Designing an antibody Fv against ribonuclease VapC

A glutamate on one of its strands is the landmark of this site on ribonuclease VapC, offering both a negative charge and a backbone open to hydrogen bonding. Nearby leucines and a neighboring helical surface supply nonpolar patches.

Target sequence: MGSPALSLRLAGPALFDSNILIDFLSRRQEAEELILHAPGRLISVITTIEILAGTPEAAWPRARQVLSAFEELPLDDAVRDEAARIRRATRLKLPDAIILATARIHRLPLVTRNIRDFPEGSDGVILPYTLT

Starting Fv: VH: QVQLVQSGAEVKKPGASVKVSCKASGYTFTSRKIHWVRQAPGQGLEWMGEINTSTGVTNYNEKFNTRVTMTRDTSTSTVYMELSSLRSEDTAVYYCVLPPRAVSPNKIDYWGQGTTVTVSS VL: DIQLTQSPSFLSASVGDRVTITCSASTSISDVEWYQQKPGKAPKLLIYTTSKLLSGVPSRFSGSGSGTEFTLTISSLQPEDFATYYCHQKGLFTATFGQGTKLEIK

This is the structural model for those sequences.
């Protein structure tokens, strides 16, 4: 019934949250289509940590292969300071504050299924699909 | 400034192997992937594969998958491409390439000077 | 694997001409890069993400397209623009060049 060719197409580079990569690792067609057609694929170092932490070490070679398709952005001074501002102004948990800060500092949309946790006025947060 | 300096030209016989080096400087070596591209005389560009210099993860063009090995040495900031079971059609110029970052105002690619490999009887 | 087919393979044109080169993908892709290569030299990236010019690339170069069809346009050909042009696509774990378009004077 679903039409993967009609899924959201990103207009440019985007920062991907862990749940999108988890969907890709689980071979969800929605995530595969989204990621395959993304013009630029970026992640926070937090996302790398979350993926590896959620994966048995025996399966790390496959997880690292998938991660290799993404450019990882560091937690540098600018991202740190912005994450602190977000943490002060919102109820976001620290990992999510760092991820949102990374997107803002690099002027990237943040792609995530978890839009309910992000605060009102989180411009540039994109819900790419819903799972049924 | 970013530089990629490759090893010198090689002449090989069919069935031999060749290992081309590419020494990188002017940036944080482990922060970026390196690609390998070749070009046979009078022919187009052919992507051979890539290596993540931090983790060592490689992805190869299926055409070369059984014959190519890419490695890196972080202590010398050098990547290597080894092609085995050489044939005359492997005669080409081999390039290492540092493609631009996805998020950077400094969108510049860098190419090594090329390494000519000649395979002849 | 994805195949990229360029059209034309060979093009003869005069200084001042408008030139369009097409790149067709065997399946839908997100974007292409365009490279310029002069004889005896390594290729040089001109355009990334289909339409974005690298720093220092003259504004007479432009790119467009989506899905399976992409174009490189040179609005007013200059003597230094005679070269071979390649489209390039990077997938998740692979990359592909088109076969090239040789642009010659005349």
């Amino acid at each position: 019934m679903g039409s993967p060719a009609l899924s959201l197409r990103l207009a440019g580079p985007a920062l991907f949250d862990s749940n999108i990569l988890i969907d890709f690792l689980s071979r969800r067609q929605e995530a595969e289509e989204l990621i395959l057609h993304a013009p630029g694929r970026l992640i926070s170092v937090i996302t790398t940590i979350e993926i590896l932490a959620g994966t048995p070490e025996a399966a790390w070679p496959r997880a690292r292969q998938v991660l290799s398709a993404f450019e990882e952005l560091p937690l540098d001074d600018a991202v740190r300071d912005e994450a602190a501002r977000i943490r002060r102004a919102t109820r976001l948990k620290l990992p999510d504050a760092i991820i949102l800060a990374t997107a803002r500092i690099h002027r990237l949309p943040l792609v995530t299924r978890n839009i309910r946790d992000f605060p009102e006025g989180s411009d540039g947060v994109i819900l790419p699909y819903t799972l049924t | 400034q970013v530089q990629l300096v490759q090893s010198g030209a090689e002449v090989k016989k069919p069935g031999a192997s060749v290992k081309v080096s590419c020494k990188a400087s002017g940036y944080t070596f482990t922060s970026r992937k390196i690609h390998w591209v070749r070009q046979a005389p009078g022919q187009g560009l052919e992507w051979m594969g890539e290596i993540n210099t931090s983790t060592g993860v490689t992805n190869y063009n299926e055409k070369f998958n059984t014959r190519v090995t890419m490695t890196r040495d972080t202590s010398t900031s050098t990547v290597y491409m080894e092609l085995s079971s050489l044939r005359s059609e492997d005669t080409a110029v081999y390039y290492c390439v540092l493609p631009p970052r996805a998020v950077s105002p400094n969108k510049i690619d860098y190419w090594g000077q090329g390494t000519t490999v000649t395979v002849s009887s | 694997d994805i195949q990229l087919t360029q059209s034309p393979s060979f093009l003869s044109a005069s200084v001042g001409d408008r030139v369009t080169i097409t790149c067709s993908a065997s399946t839908s892709i997100s974007d292409v890069e365009w490279y310029q290569q002069k004889p005896g030299k390594a290729p040089k990236l001109l355009i990334y993400t289909t339409s974005k010019l690298l720093s220092g690339v003259p504004s007479r170069f432009s790119g467009s397209g989506s899905g399976t069809e992409f174009t490189l346009t040179i609005s007013s050909l200059q003597p230094e623009d005679f070269a071979t042009y390649y489209c390039h696509q990077k997938g998740l774990f692979t990359a592909t060049f088109g076969q090239g378009t040789k642009l010659e004077i005349k």

Nothing here has been measured: every structure and every effect on binding is a computed prediction. Numbering runs sequentially along each chain rather than following an antibody scheme. Binder residues are marked heavy or light, and unmarked ones, such as that glutamate, E71, belong to VapC. Each variant is built on and compared with the current lead, initially the starting Fv.

1. Heavy R101Y + light S30G. Heavy R101 in CDR-H3 forms a salt bridge with E71, and light S30 in CDR-L1 rests against H37. Predicted binding is much weaker, and the Fv can no longer be placed reliably. Losing the charge pair is a plausible cause, though the two changes cannot be separated.

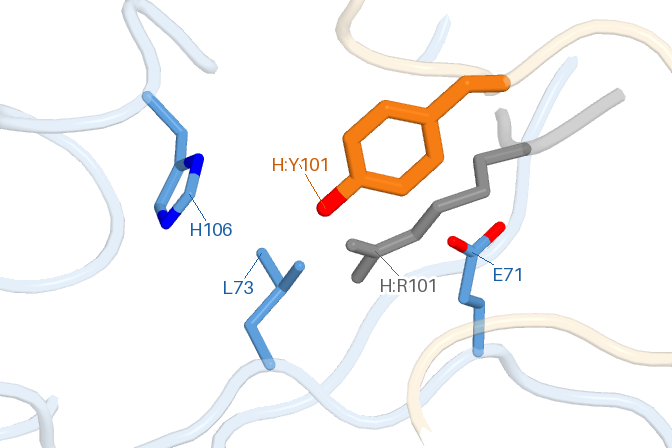
Heavy R101Y near E71, L73 and H106, with the old side chain gray, the new one orange and target residues blue. The close-ups each come from a single predicted structure, whose polar contacts are dashed; the text follows the consensus of the predictions, so the two can differ.

2. Light S28A + light F93I. The backbone of light S28 in CDR-L1 hydrogen bonds to H37, while light F93 in CDR-L3 lies across Q65, V66 and A69. Computed binding goes down sharply, leaving no trustworthy geometry. Since alanine can still make a backbone bond, suspicion leans toward the lost ring.

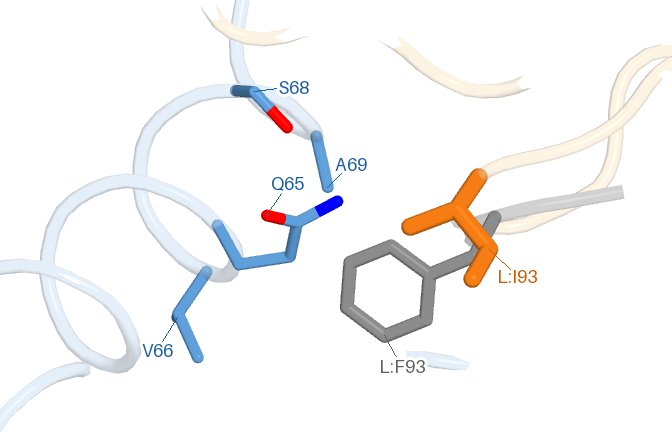
Light F93I beside Q65, V66, S68 and A69.

3. Light K52R + light F93I. The same ring is removed from its helix, this time with a change at light K52 in CDR-L2, which has no consistent partner. The modelled interaction gets weaker. Light R52 only brushes A11, G12 and P13, light I93 grazes Q65, S68 and A69, and heavy V103 loses L73. Isoleucine probably covers the helix less well than phenylalanine.

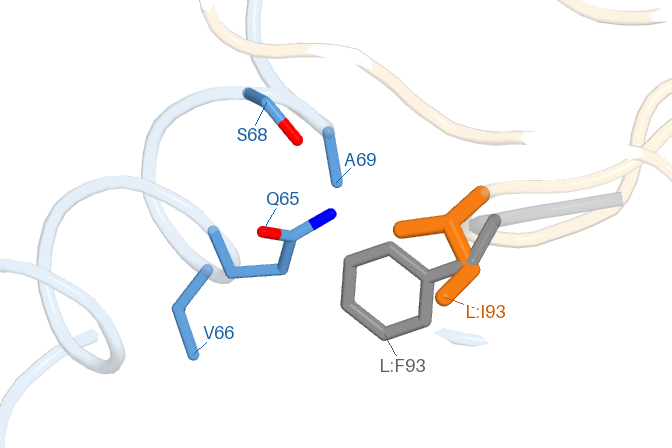
Light F93I against the helix bearing Q65, V66, S68 and A69.

4. Light L92K. This CDR-L3 leucine nestles among F24, I35, R41 and A69. The change is predicted to destabilize the complex severely, and no dependable binding mode emerges. Lysine likely pays for bringing a charge into a largely nonpolar patch beside the positive R41.

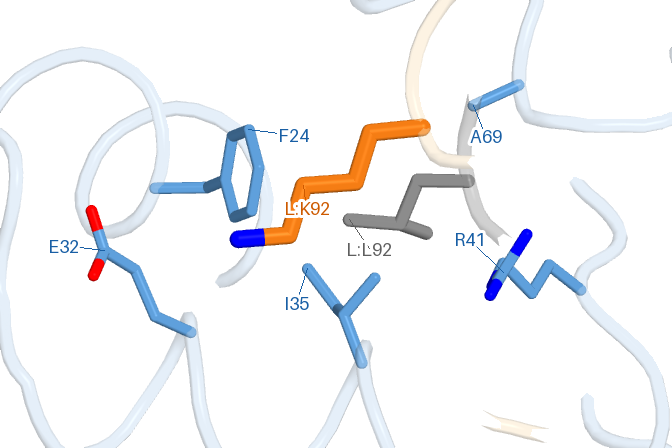
Light L92K among F24, E32, I35, R41 and A69.

5. Heavy N59L + light F93Y. Heavy N59 in CDR-H2 hydrogen bonds to Q65, which light F93 also touches, along with V66 and A69. Computed binding goes down. Heavy L59 leans on Q65 without the hydrogen bond, and light Y93 only skims F24, Q65 and V66. Either the missing polar contact or a poorly accommodated hydroxyl could be responsible.

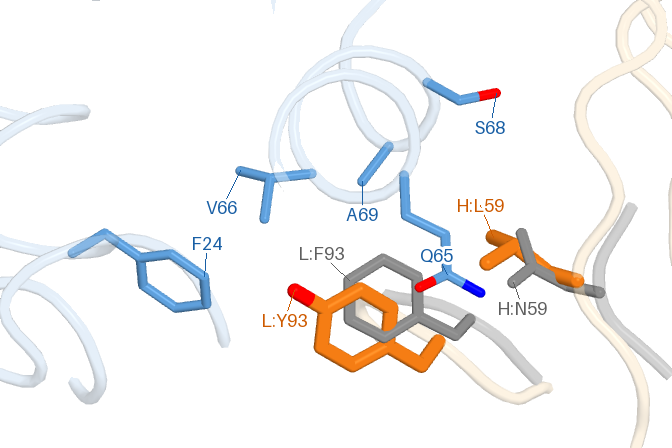
Light F93Y and heavy N59L with F24, Q65, V66, S68 and A69.

6. Light G91E + light F93V. In CDR-L3, light G91 bonds to R41 through its backbone, and light F93 covers Q65, V66 and A69. The modelled interaction gets far weaker, with a placement too uncertain to read. Glutamate might have paired with R41, but a side chain here may distort the loop, and valine may be too small to replace the ring.

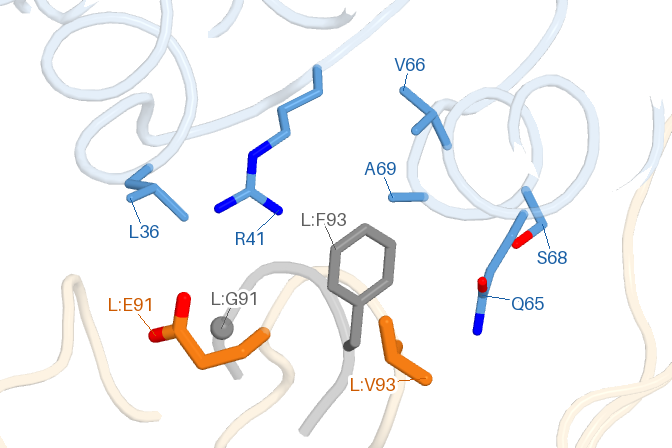
Light F93V and light G91E with L36, R41, Q65, V66 and A69.

7. Heavy A102L. This CDR-H3 alanine touches L42 and makes a backbone hydrogen bond to E71. Predicted binding is stronger, and the variant becomes the current lead. Leucine keeps the bond and spreads over G40, L42 and E71, while heavy V103 picks up H106. The added packing probably helps, at least in this background.

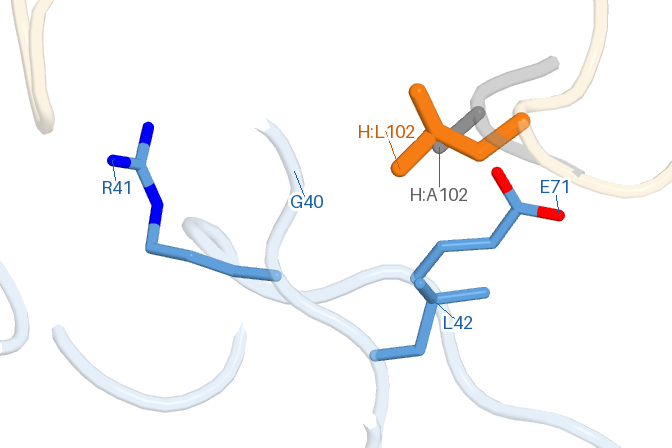
Heavy A102L next to G40, R41, L42 and E71.

8. Heavy R101K + light G91K. The arginine supplies the salt bridge to E71, and the glycine the backbone bond to R41. Together the changes are predicted to destabilize the complex. Heavy K101 touches E71 without bridging, light K91 hardly reaches R41, and heavy V57 in CDR-H2 leaves Q65 and S68. Charge alone may not replace arginine's geometry, and R41 may repel the light-chain lysine.

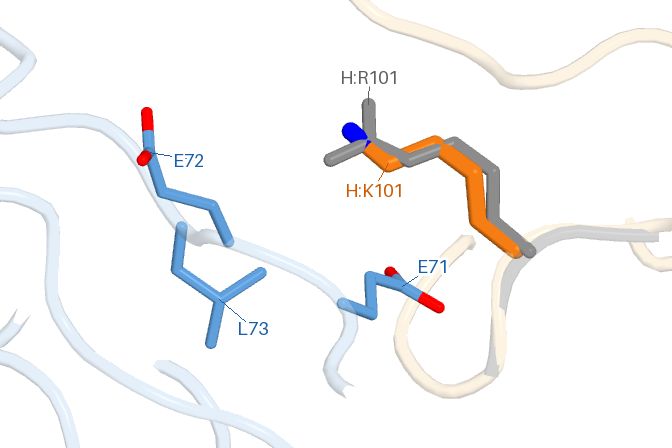
Heavy R101K alongside E71, E72 and L73.

9. Light D31F. This CDR-L1 aspartate sits against P39 in a target loop. Computed binding is essentially unchanged, so the current lead stays. The ring covers A38 and P39, and light S30 gains a hydrogen bond to H37, but heavy V57 loses Q65 and light G91 its bond to R41. Gains and losses seem to cancel.

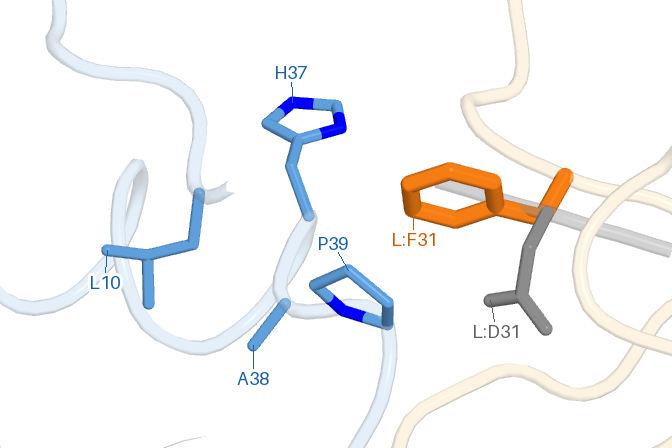
Light D31F near L10, H37, A38 and P39.

10. Heavy L102N + light G91N. The leucine contacts G40, L42 and E71, and the glycine backbone bonds to R41. Predicted binding is weaker. Heavy N102 retains G40, L42 and the backbone bond but no longer packs against E71. Light N91 makes only glancing contact with R41, and heavy V103 loses H106. A polar group beside L42, the loss of glycine, or both could explain it.

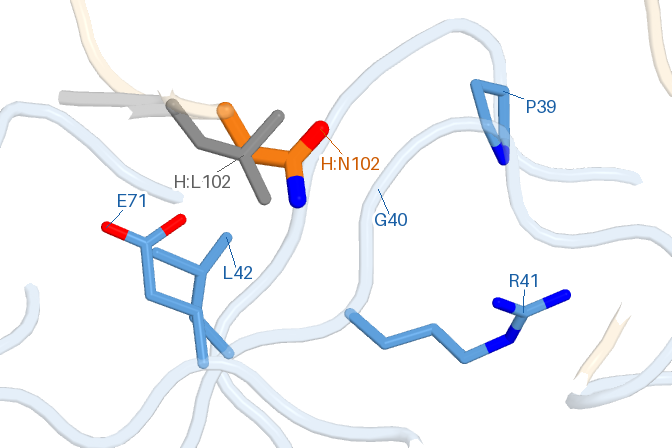
Heavy L102N with P39, G40, R41, L42 and E71.

11. Light D31R. This reverses the charge of the aspartate resting on P39. The modelled interaction holds about steady, and the change is not kept. Arginine lies against P39 and hydrogen bonds to its backbone, while heavy V57 loses S68 and light G91 its bond to R41. The position appears tolerant of very different side chains.

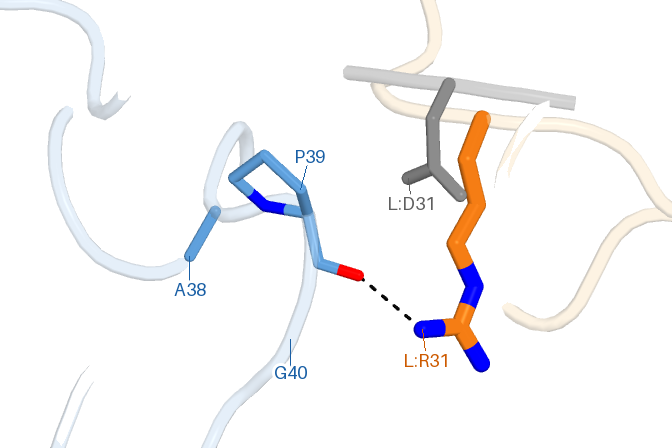
Light D31R beside A38, P39 and G40.

12. Heavy S31H + light D31F. Heavy S31 in CDR-H1 has no lasting target contact, and light D31 touches P39. Computed binding goes up, and both changes enter the current lead. Heavy H31 just brushes E72, light F31 sits on P39, and the gains and losses elsewhere repeat those of variant 9. Because light D31F alone is neutral, the histidine or the pairing seems responsible, though such a faint contact hardly explains why.

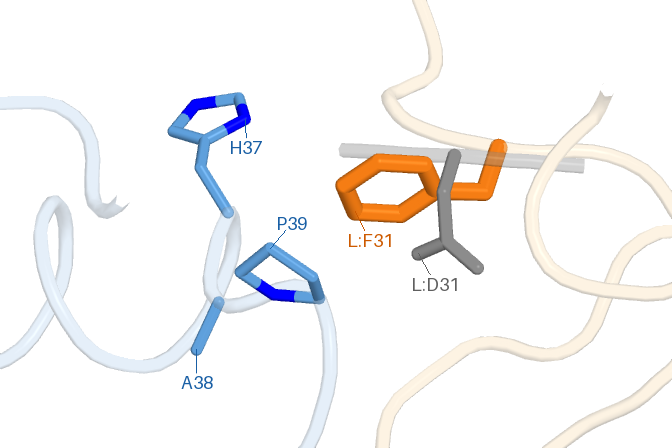
Light D31F with H37, A38 and P39.

13. Heavy V103D. In the current lead, this CDR-H3 valine rests against L73 and H106. The modelled interaction gets weaker. Aspartate touches L42 and hydrogen bonds to H106, but its charge lands close to E71. Repulsion, plus the cost of shedding water among leucines, likely outweighs the new bond.

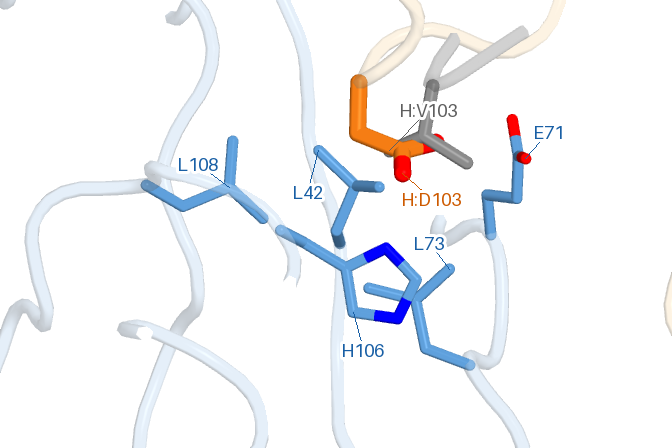
Heavy V103D among L42, E71, L73, H106 and L108.

14. Heavy L102A. The leucine covering G40, L42 and E71 reverts to alanine. Predicted binding is about the same, and the current lead stands. Alanine keeps L42 and the backbone bond to E71, while heavy R101 gains packing against E71 and heavy V103 against L42. These neighbors may compensate, making the leucine dispensable in this background.

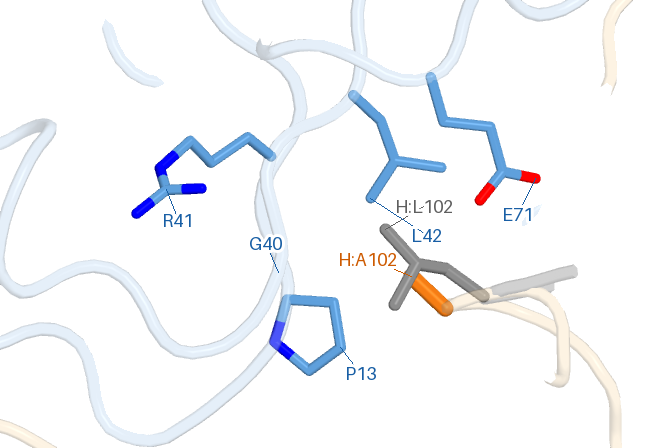
Heavy L102A near P13, G40, R41, L42 and E71.

15. Heavy L102A + heavy I108R. The same trimming over G40, L42 and E71 is paired with a change at heavy I108, a CDR-H3 residue without a persistent target contact. The combination is predicted to stabilize the complex and becomes the current lead. Heavy A102 touches L42 and E71 and keeps its backbone bond. Heavy N59 gains a hydrogen bond to S68, heavy P105 meets P13, and heavy V103 trades L73 for L42. Comparison with variant 14 points to the arginine, which makes no stable contact itself and may act by reshaping the loop.

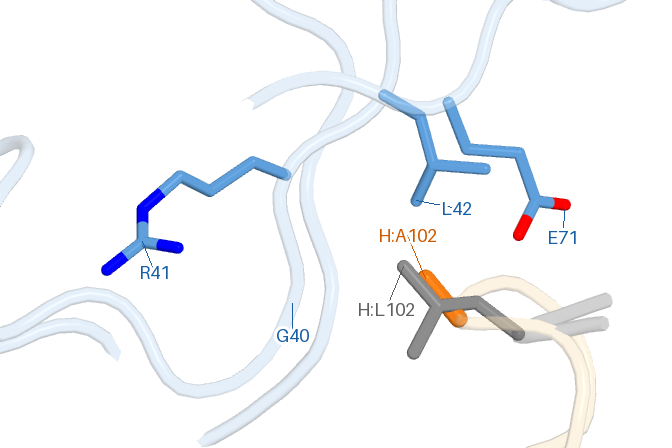
Heavy L102A beside G40, R41, L42 and E71.

The best design overall is variant 15, which differs from the start by heavy S31H + heavy I108R + light D31F. Its predicted binding is much stronger than that of the starting Fv, and its interface is modelled with confidence.

Final Fv: VH: QVQLVQSGAEVKKPGASVKVSCKASGYTFTHRKIHWVRQAPGQGLEWMGEINTSTGVTNYNEKFNTRVTMTRDTSTSTVYMELSSLRSEDTAVYYCVLPPRAVSPNKRDYWGQGTTVTVSS VL: DIQLTQSPSFLSASVGDRVTITCSASTSISFVEWYQQKPGKAPKLLIYTTSKLLSGVPSRFSGSGSGTEFTLTISSLQPEDFATYYCHQKGLFTATFGQGTKLEIK

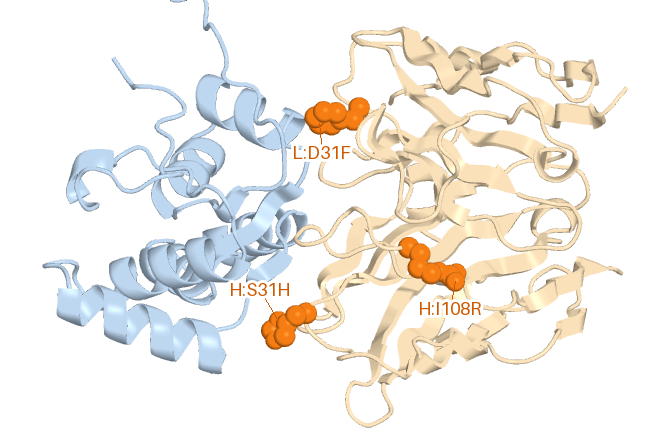
The whole final complex, with VapC pale blue, the Fv pale orange and side chains that differ from the start as orange spheres.

So what does VapC want from a binder? The predictions favor an interface carried by CDR-H3 and CDR-L3. At the strands, that means arginine at heavy 101 to pair with E71, alanine or leucine at heavy 102 with its backbone bonded to E71, and a nonpolar residue such as valine at heavy 103 against L42, H106 and L108. At the helices, it means leucine at light 92 among F24, I35, L36, R41 and A69, and phenylalanine at light 93 over Q65 and V66, supported by hydrogen bonds from heavy K33 and heavy N59 to S68.

At the margins, light 31 accepts acidic, basic or aromatic side chains, while histidine at heavy 31 and arginine at heavy 108 are favored in the combinations tried. The clearest things to avoid are a positive charge at light 92 and a negative one at heavy 103. The predictions also favor leaving heavy R101, light G91 and light F93 alone, with the caveat that every replacement there comes paired with another change.